# Mutating a nanobody against a HicA family toxin

The target was a HicA family toxin from *Deinococcus*, part of a type II toxin-antitoxin system. The site combined a largely hydrophobic helical stretch near the start of the sequence, a second helix near its end, and the glycine-rich, acidic tail that follows.

Target sequence: MNRKAKLIAELLAFPTSMDFSDVQRVLEQHGFELRKVSGSHAIFTDGHLTLSIPTISGRVVKRTYLIQIAQALGLGGENE

Starting nanobody: EVQLVESGGGLVQPGGSLRLSCAASGGTSRTYRMGWFRQAPGKEREFVAAISTRVGITAYADSVKGRFTISADNSKNTAYLQMNSLKPEDTAVYYCAKPNSRGGIDWGQGTLVTVSS

Modelled complex:
């Protein structure tokens, strides 16, 4: 399983949290760039969509935001 | 509002098999992403398996890989967990899970699986 597929599988597992570095990597693998960090929020964009991702001390992203990220990456959600 | 109803739990001997079902009803959402968790007495709820039928990817906890298989039938809004080679440590209440529009998880009421000789 390549690194991209491993990170997607981890995100699919409904994790309570993920390390910010792993979240950044999966977002970058899908065309997003970290534009800036504003307080506890990391701002990502792919040129069309902007994601403002709250973190805990810049290290951890909690489940509620991981679910939103998974939806933005096309894994499926409530309104599909 | 989505309601999740698990079924298929019961008492089985070690080495046996069970198939759990989770039917989603209510609301207008399709079942593209669903998962199973379990909770043994005195322990925290733990991840078992998840599927995204939209991208065709599954994930499993290490403790169940090779023994459990998750699948889904989107036409019935139903997910399944085929559990083979069951062990006493698989004894738990099994919950199905679906992401919701509020960034959380909708849980079913659970179905008890007991693996004992």

All structures and binding outcomes described here were computed by a predictive model, not measured. Residues are numbered sequentially along each chain, without an antibody numbering scheme. At each step, a script mutated the current lead, meaning the best design so far, within its three binding loops: CDR1, CDR2 and CDR3.

## Step 1: Arg33Gly + Ala50Leu + Gly104Leu

Arg33Gly + Ala50Leu + Gly104Leu gave a large predicted loss. In the starting nanobody, Arg33 in CDR1 hydrogen-bonded to the backbone of target Leu11 and, with Ala50 in CDR2, lay against target Leu12 and Phe14. Gly104 in CDR3 only grazed target Ile67.

The mutant could not be placed reliably, so its contacts were unknown. Glycine may have left the hydrophobic patch uncovered, while the leucines may have crowded the interface.

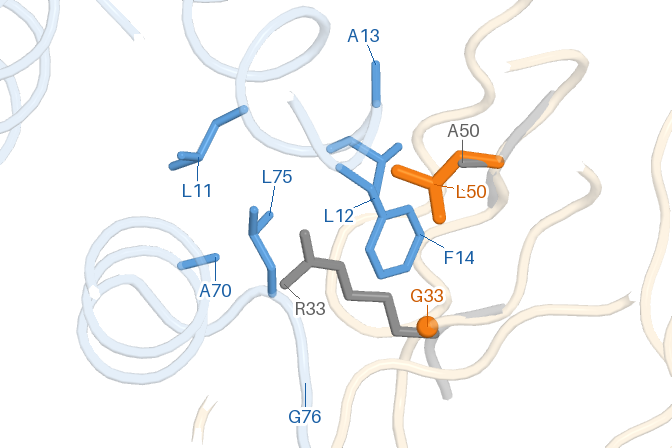
Arg33Gly and Ala50Leu overlaid on the earlier pose near target Leu11, Leu12 and Phe14, with old side chains gray, new ones orange and target residues blue. Here and below, any dashes link polar atoms that lie close in one sampled model; the text follows the consensus of the predictions, so the two can differ.

## Step 2: Ser52Asp + Gly104Glu

Ser52Asp + Gly104Glu was predicted to be very harmful. Ser52 in CDR2 had rested on target Leu12 and hydrogen-bonded to the backbone of target Leu75, while binder Gly104 had little contact. No dependable pose emerged. Both mutations added negative charge beside hydrophobic target residues, where shedding water would probably be costly.

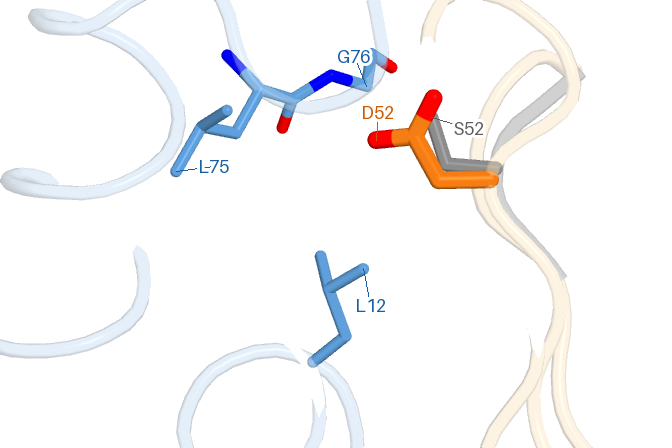
Ser52Asp beside target Leu12, Leu75 and Gly76.

## Step 3: Ile57Leu + Lys98Arg + Pro99Ala

With Ile57Leu + Lys98Arg + Pro99Ala came another large predicted loss. Ile57 in CDR2 had touched target Ile8 and Leu12. In CDR3, Lys98 had formed a salt bridge with target Glu78, and Pro99 had sat against target Phe14.

The new arrangement was uncertain. Since charge was preserved, altered side-chain shape or the removal of proline's rigid ring was a plausible cause.

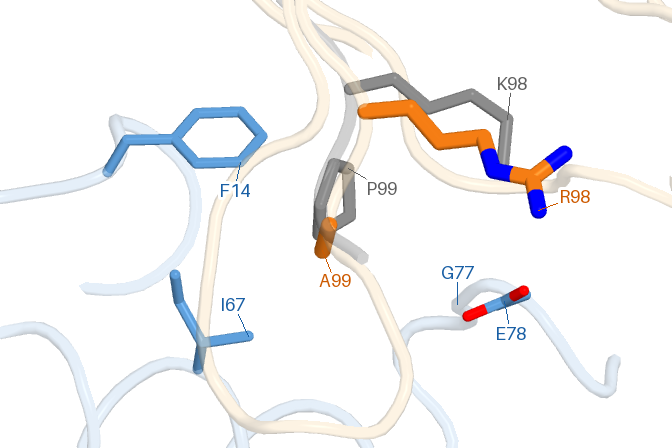
Pro99Ala and Lys98Arg near target Phe14, Ile67 and Glu78.

## Step 4: Ser29Asp + Arg33Lys

The CDR1 pair Ser29Asp + Arg33Lys was predicted to be strongly harmful, and left the binding geometry unresolved. Binder Ser29 had hydrogen-bonded to target Glu78, which an aspartate might repel. Lysine kept the charge at binder position 33 but lacked arginine's flat guanidinium group, which may have fitted better against target Leu12 and Phe14.

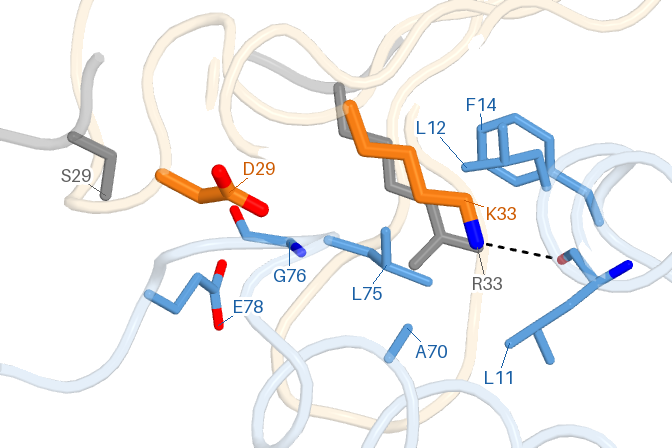
Arg33Lys and Ser29Asp with target Leu11, Leu12, Phe14 and Glu78.

## Step 5: Val55Thr + Ser101Lys

Val55Thr + Ser101Lys produced a steep predicted loss. Val55 in CDR2 had leaned on target Leu75, and Ser101 in CDR3 on target Glu78. Threonine resembles valine in shape but swaps a methyl for a hydroxyl, perhaps a poor match for leucine. Lysine could in principle pair with the glutamate, but there was no trustworthy pose to show it.

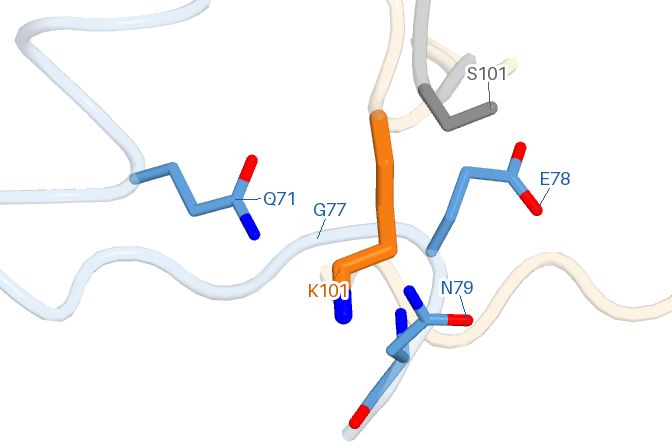
Ser101Lys overlaid on the earlier pose near target Gln71, Glu78 and Asn79.

## Step 6: Val55Thr + Ile105Phe

For Val55Thr + Ile105Phe, the predicted loss was again large. Ile105 in CDR3 had fitted against target Phe14 and Arg63, where a rigid aromatic ring may have been too bulky, though the mutant's placement was unclear. Sharing Val55Thr with the previous step made that mutation a suspect, but it was never tested alone.

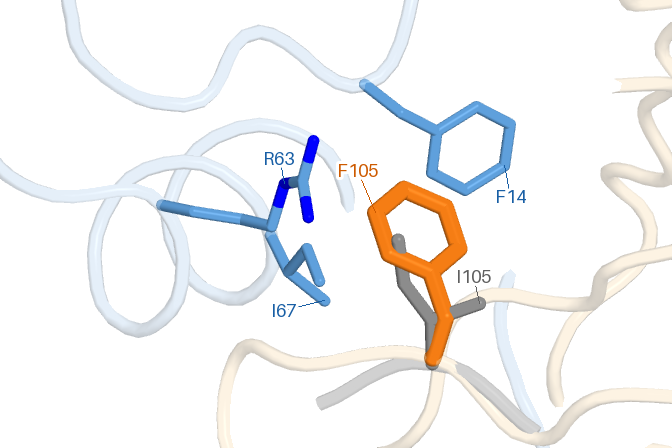
Ile105Phe superimposed on the earlier pose beside target Phe14, Arg63 and Ile67.

## Step 7: Val55Glu + Ile57Phe

Val55Glu + Ile57Phe was predicted to be highly harmful. The two original CDR2 side chains had covered a hydrophobic cluster of target Ile8, Leu12 and Leu75. No convincing complex was found for the mutant. A charge beside that cluster, a larger ring pressed into it, or both could have spoiled the fit.

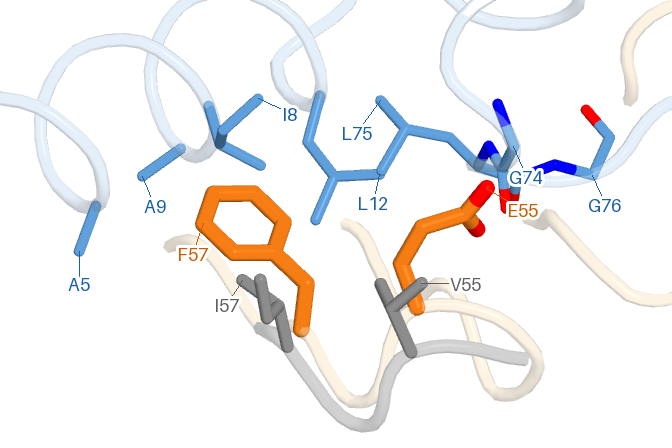
Ile57Phe and Val55Glu laid onto the earlier pose near target Ile8, Leu12 and Leu75.

## Step 8: Asn100Leu + Gly103Ser + Gly104Asp

In CDR3, Asn100Leu + Gly103Ser + Gly104Asp brought a large predicted loss, so the starting design remained the current lead. The backbone of binder Gly103 had hydrogen-bonded to target Thr64, while the other two residues only brushed the toxin. Glycine permits backbone angles that other residues resist, so replacing two in a row may have distorted the loop. The pose was too uncertain to confirm this.

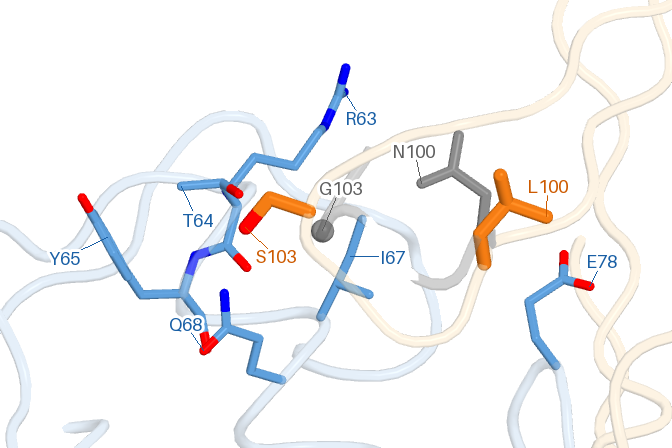
Gly103Ser and Asn100Leu overlaid on the earlier pose near target Thr64, Ile67 and Glu78.

## Step 9: Arg33Tyr + Gly104Ser

Arg33Tyr + Gly104Ser gave a large predicted gain and became the current lead. Binder Tyr33 kept arginine's contacts with target Leu12 and Phe14, but hydrogen-bonded to the target backbone at Leu12 instead of Leu11. It also lay against target Gly76, forming a backbone-to-backbone hydrogen bond there. Binder Ser104, like the glycine before it, merely skimmed target Ile67.

The nanobody shifted as well. Its Tyr32 gained a backbone hydrogen bond with target Gly76 and contact with Gly77, and its Ile57 reached target Ala5. In exchange, binder Phe37 and Ala50 left target Phe14, and binder Arg54 lost its salt bridge to target Glu80.

An uncharged aromatic ring with a hydrogen-bonding tip plausibly suited this mix of hydrophobic side chains and exposed backbone. The contacts pointed toward the tyrosine, but the two mutations were not separated.

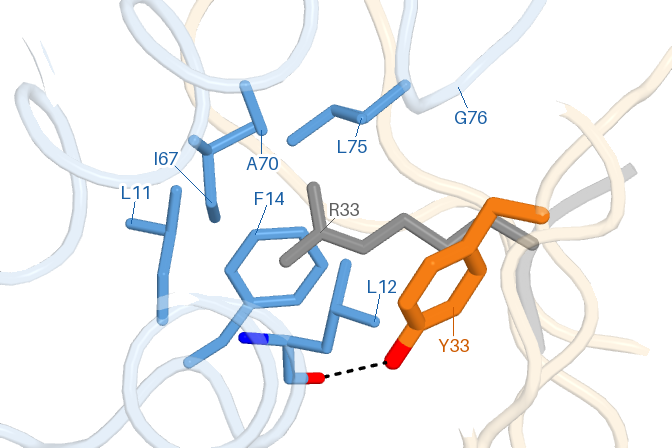
Arg33Tyr among target Leu11, Leu12, Phe14 and Gly76.

## Step 10: Arg54Leu + Ser104Ile + Ile105Leu

Against the new lead, Arg54Leu + Ser104Ile + Ile105Leu was predicted to be very harmful. In the shifted pose, binder Ile105 had rested on target Ile67, while Arg54 in CDR2 and Ser104 in CDR3 made only glancing contacts. The mutant had no well-defined placement. Different branching at position 105 or added bulk at 104 may have disturbed how CDR3 met the helix.

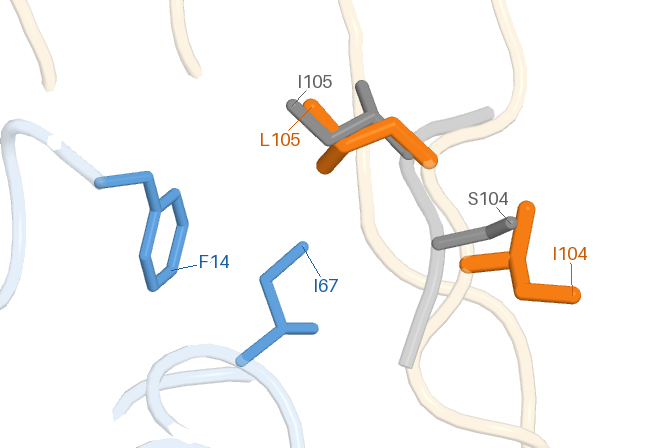
Ile105Leu and Ser104Ile beside target Phe14 and Ile67.

## Step 11: Tyr32Asn + Arg54Gly + Asn100Arg

Tyr32Asn + Arg54Gly + Asn100Arg led to a heavy predicted loss. Tyr32 in CDR1 had run along the target's tail, contacting Gly77 and Glu78 and hydrogen-bonding to Gly76 and Glu78. Binder Arg54 and Asn100 had been peripheral. New contacts could not be assigned, but the smaller asparagine probably offered the tail less surface than the ring had.

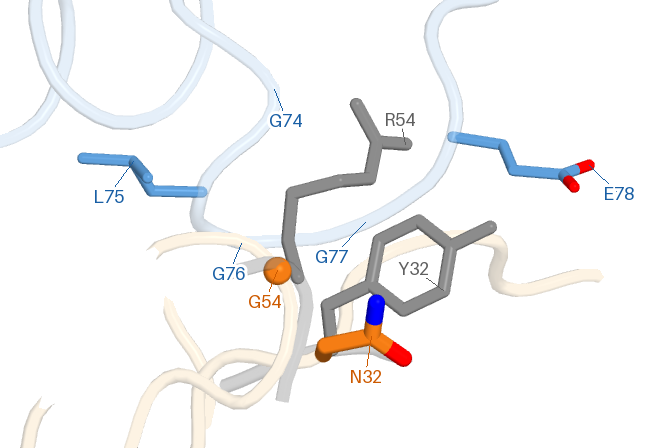
Tyr32Asn and Arg54Gly superimposed on the earlier pose along target Gly74 to Glu78.

## Step 12: Arg30Ser + Ser52Asn

Arg30Ser + Ser52Asn was predicted to be severely harmful, with no reliable pose. Arg30 in CDR1 had lain against target Glu78, their backbones joined by a hydrogen bond. Serine shortened that side chain and removed a positive charge near the acidic tail. Binder Ser52 had now given way to a larger residue in two losses, hinting at limited room between target Leu12 and Leu75.

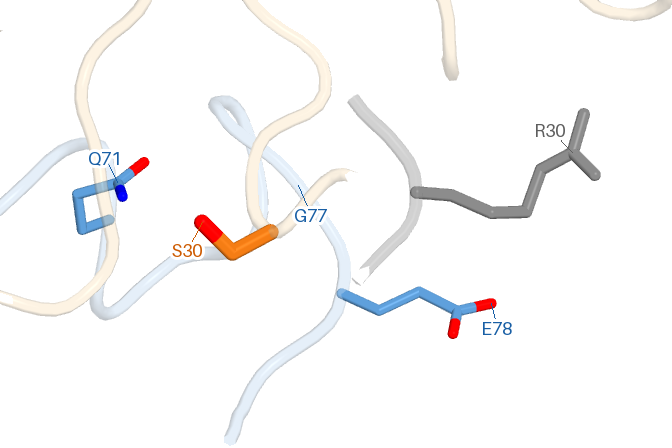
Arg30Ser laid onto the earlier pose near target Gln71, Gly77 and Glu78.

## Step 13: Ala59Gly + Ile105Val

Ala59Gly + Ile105Val resulted in a large predicted loss. Ala59 in CDR2 had touched target Ala9, and Ile105 in CDR3 had touched target Ile67. Each mutation removed just one carbon, yet the complex could no longer be modelled with confidence. Trimming both may have loosened the fit on the two helices at once.

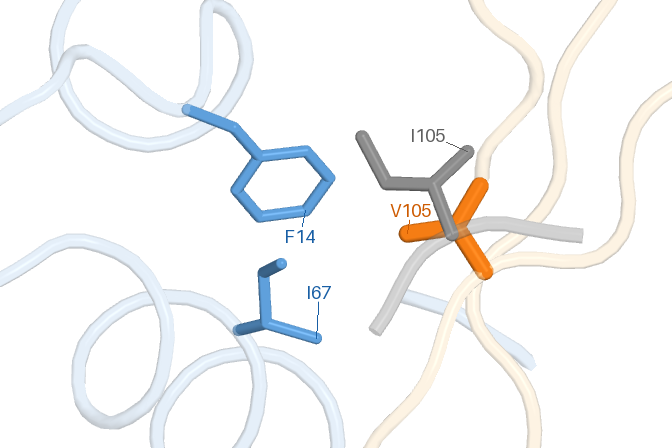
Ile105Val overlaid on the earlier pose beside target Phe14 and Ile67.

## Step 14: Tyr32Asp + Pro99His + Ile105Lys

Tyr32Asp + Pro99His + Ile105Lys was predicted to be strongly harmful. Binder Pro99 had nestled against target Phe14 and Gln71, with a backbone hydrogen bond to the latter. Although the new geometry was unknown, each mutation had a possible cost: aspartate faced the acidic tail, histidine replaced a compact ring that stiffened CDR3, and lysine brought charge to target Ile67.

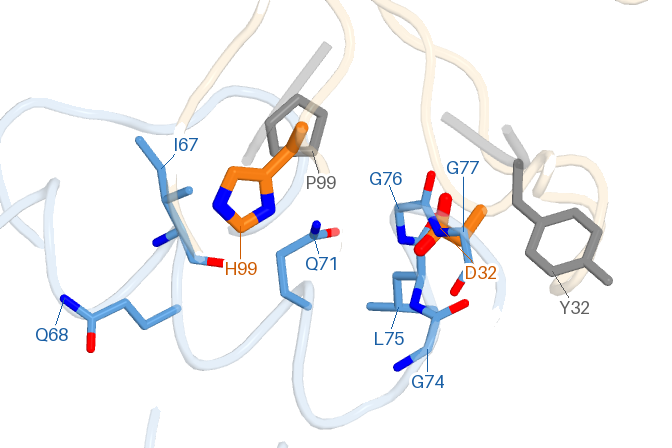
Pro99His and Tyr32Asp superimposed on the earlier pose near target Gln71, Gly76 and Gly77.

## Step 15: Ser29Tyr + Asn100His

Ser29Tyr + Asn100His was predicted to be helpful, and both mutations were carried forward. Ser29 in CDR1 had touched target Glu78 and hydrogen-bonded to its backbone. Tyrosine gave up that bond but spread across target Gly77, Glu78 and Asn79.

In CDR3, His100 grazed target Ile67 and Gln71 much as asparagine had, while nearby binder Arg102 gained a backbone hydrogen bond to target Gln68. Broader coverage of the tail or a subtle adjustment of CDR3 could have accounted for the gain.

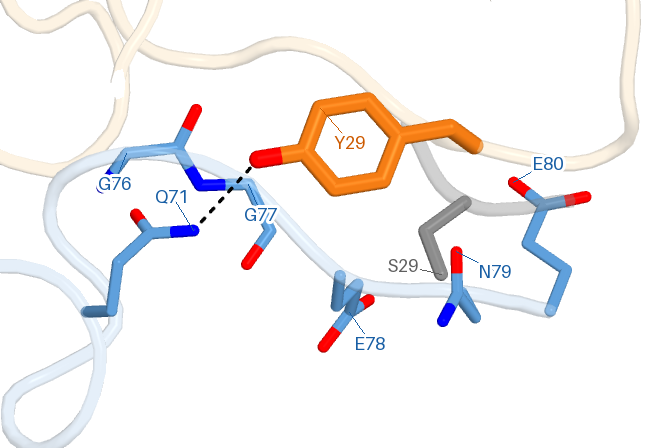
Ser29Tyr alongside target Gly77, Glu78 and Asn79.

## Step 16: Arg30Gln + Gly103Ile

With Arg30Gln + Gly103Ile, the prediction was a large loss. Both binder positions had hydrogen-bonded through their backbones, Arg30 to target Glu78 and Gly103 to target Thr64. Such bonds survive substitution only if the loop keeps its shape, which a branched isoleucine may have prevented. Losing the positive charge might also have mattered, and the uncertain pose left both explanations open.

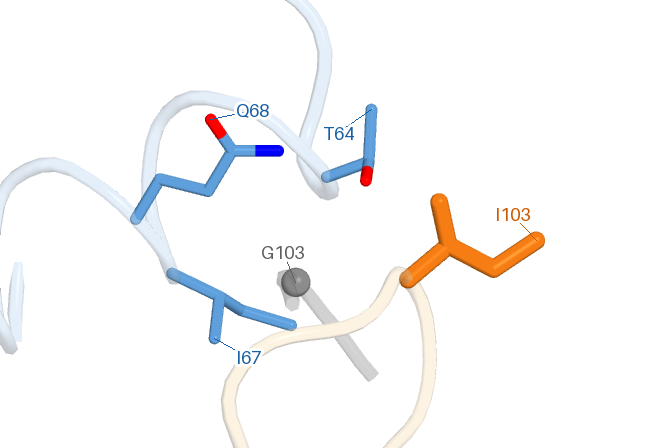
Gly103Ile near target Thr64, Ile67 and Gln68.

## Step 17: Tyr29Arg + Thr31Ile + Met34Arg

The CDR1 trio Tyr29Arg + Thr31Ile + Met34Arg yielded a predicted gain and became the current lead. The mutated residues' own contacts did not explain it. Binder Arg29 only brushed target Glu78 and Asn79, where tyrosine had lain closely. Binder Ile31 stayed at the fringe of target Gly76 and Gly77, and position 34 had no consistent target contact before or after.

Neighboring binder Arg30, however, gained a salt bridge and a further backbone hydrogen bond to target Glu78. The mutations may have repositioned it, and a more positive CDR1 may have complemented the acidic tail.

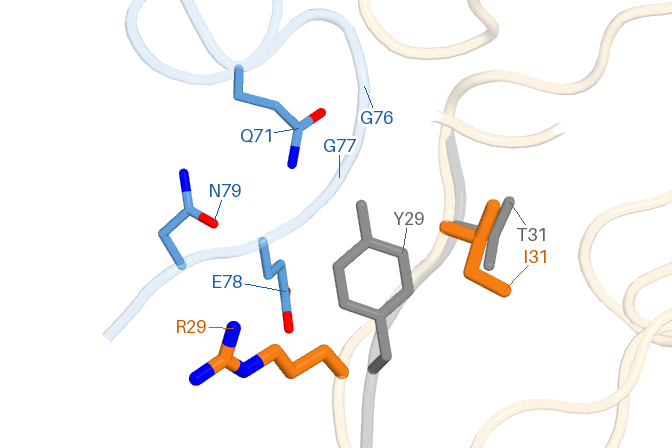
Tyr29Arg and Thr31Ile near target Gly76, Gly77, Glu78 and Asn79.

## Step 18: Pro99Arg + Ser101Asp

Pro99Arg + Ser101Asp was predicted to be very harmful and was not kept. In CDR3, Pro99 had sat against target Phe14 and Gln71, while Ser101 lightly touched target Gln68, Gln71 and Asn79. No clear binding mode emerged. As in steps 3 and 14, removing proline may have loosened the loop, and here aspartate also added negative charge near the acidic tail.

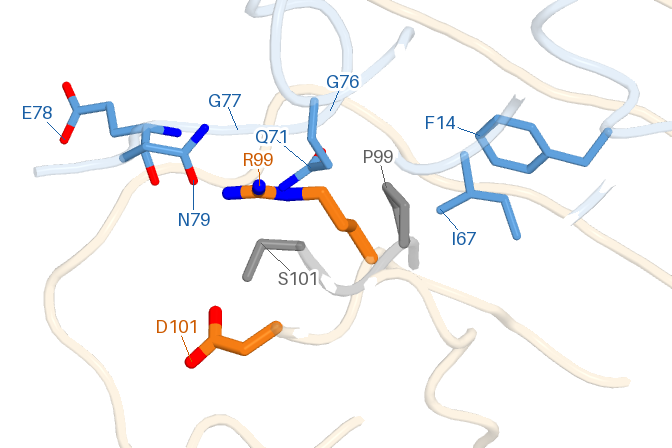
Pro99Arg and Ser101Asp laid onto the earlier pose near target Phe14, Gln71 and Asn79.

## The final design

The best design was the one from step 17, a large predicted gain over the start with a confidently modelled interface. Relative to the starting nanobody, it carried Ser29Arg + Thr31Ile + Arg33Tyr + Met34Arg + Asn100His + Gly104Ser.

Final nanobody: EVQLVESGGGLVQPGGSLRLSCAASGGTRRIYYRGWFRQAPGKEREFVAAISTRVGITAYADSVKGRFTISADNSKNTAYLQMNSLKPEDTAVYYCAKPHSRGSIDWGQGTLVTVSS

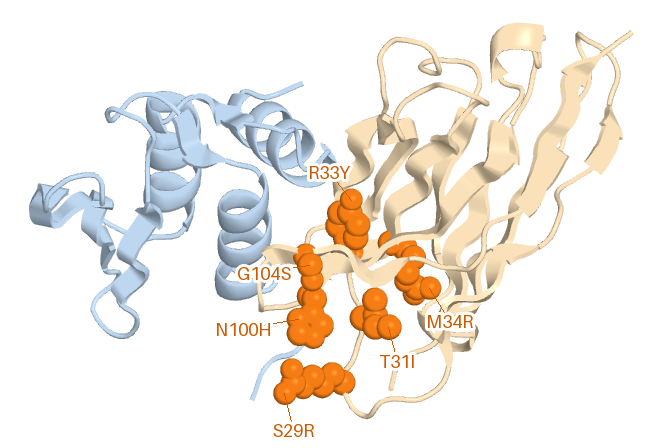
The whole final complex, with the target pale blue, the binder pale orange and side chains that differ from the start shown as orange spheres.

## What this target wants from a binder

Every step combined mutations, so preferences at single positions remain inferences.

At the target's hydrophobic patch, the predictions favored an aromatic residue able to hydrogen-bond: binder Tyr33, linking target Leu12 and Phe14 to Gly76. Around it, the best design kept framework Phe47 on target Ala13, aliphatic Val55 on target Leu75, and Ile57 along the first helix. Small side chains at binder Ala50, Ser52 and Ala59 completed that surface.

Along the acidic tail, the predictions favored a positively charged CDR1 that paired with the target's backbone, with aromatic Tyr32 covering target Gly76 to Glu78 and Arg30 forming the salt bridge. On the second helix, they favored keeping rigid Pro99, flexible Gly103 and branched Ile105 in CDR3, with the backbones of binder Arg102 and Gly103 supplying hydrogen bonds.

The predictions argued against adding acidic residues to these loops, putting polar side chains at binder position 55, or replacing binder Arg30, Tyr32, Ser52, Pro99, Gly103 or Ile105. Even conservative swaps of the interface isoleucines appeared only in large predicted losses. There was more latitude at the edges, where binder position 29 accepted tyrosine or arginine, 100 accepted histidine, and 104 accepted a small serine.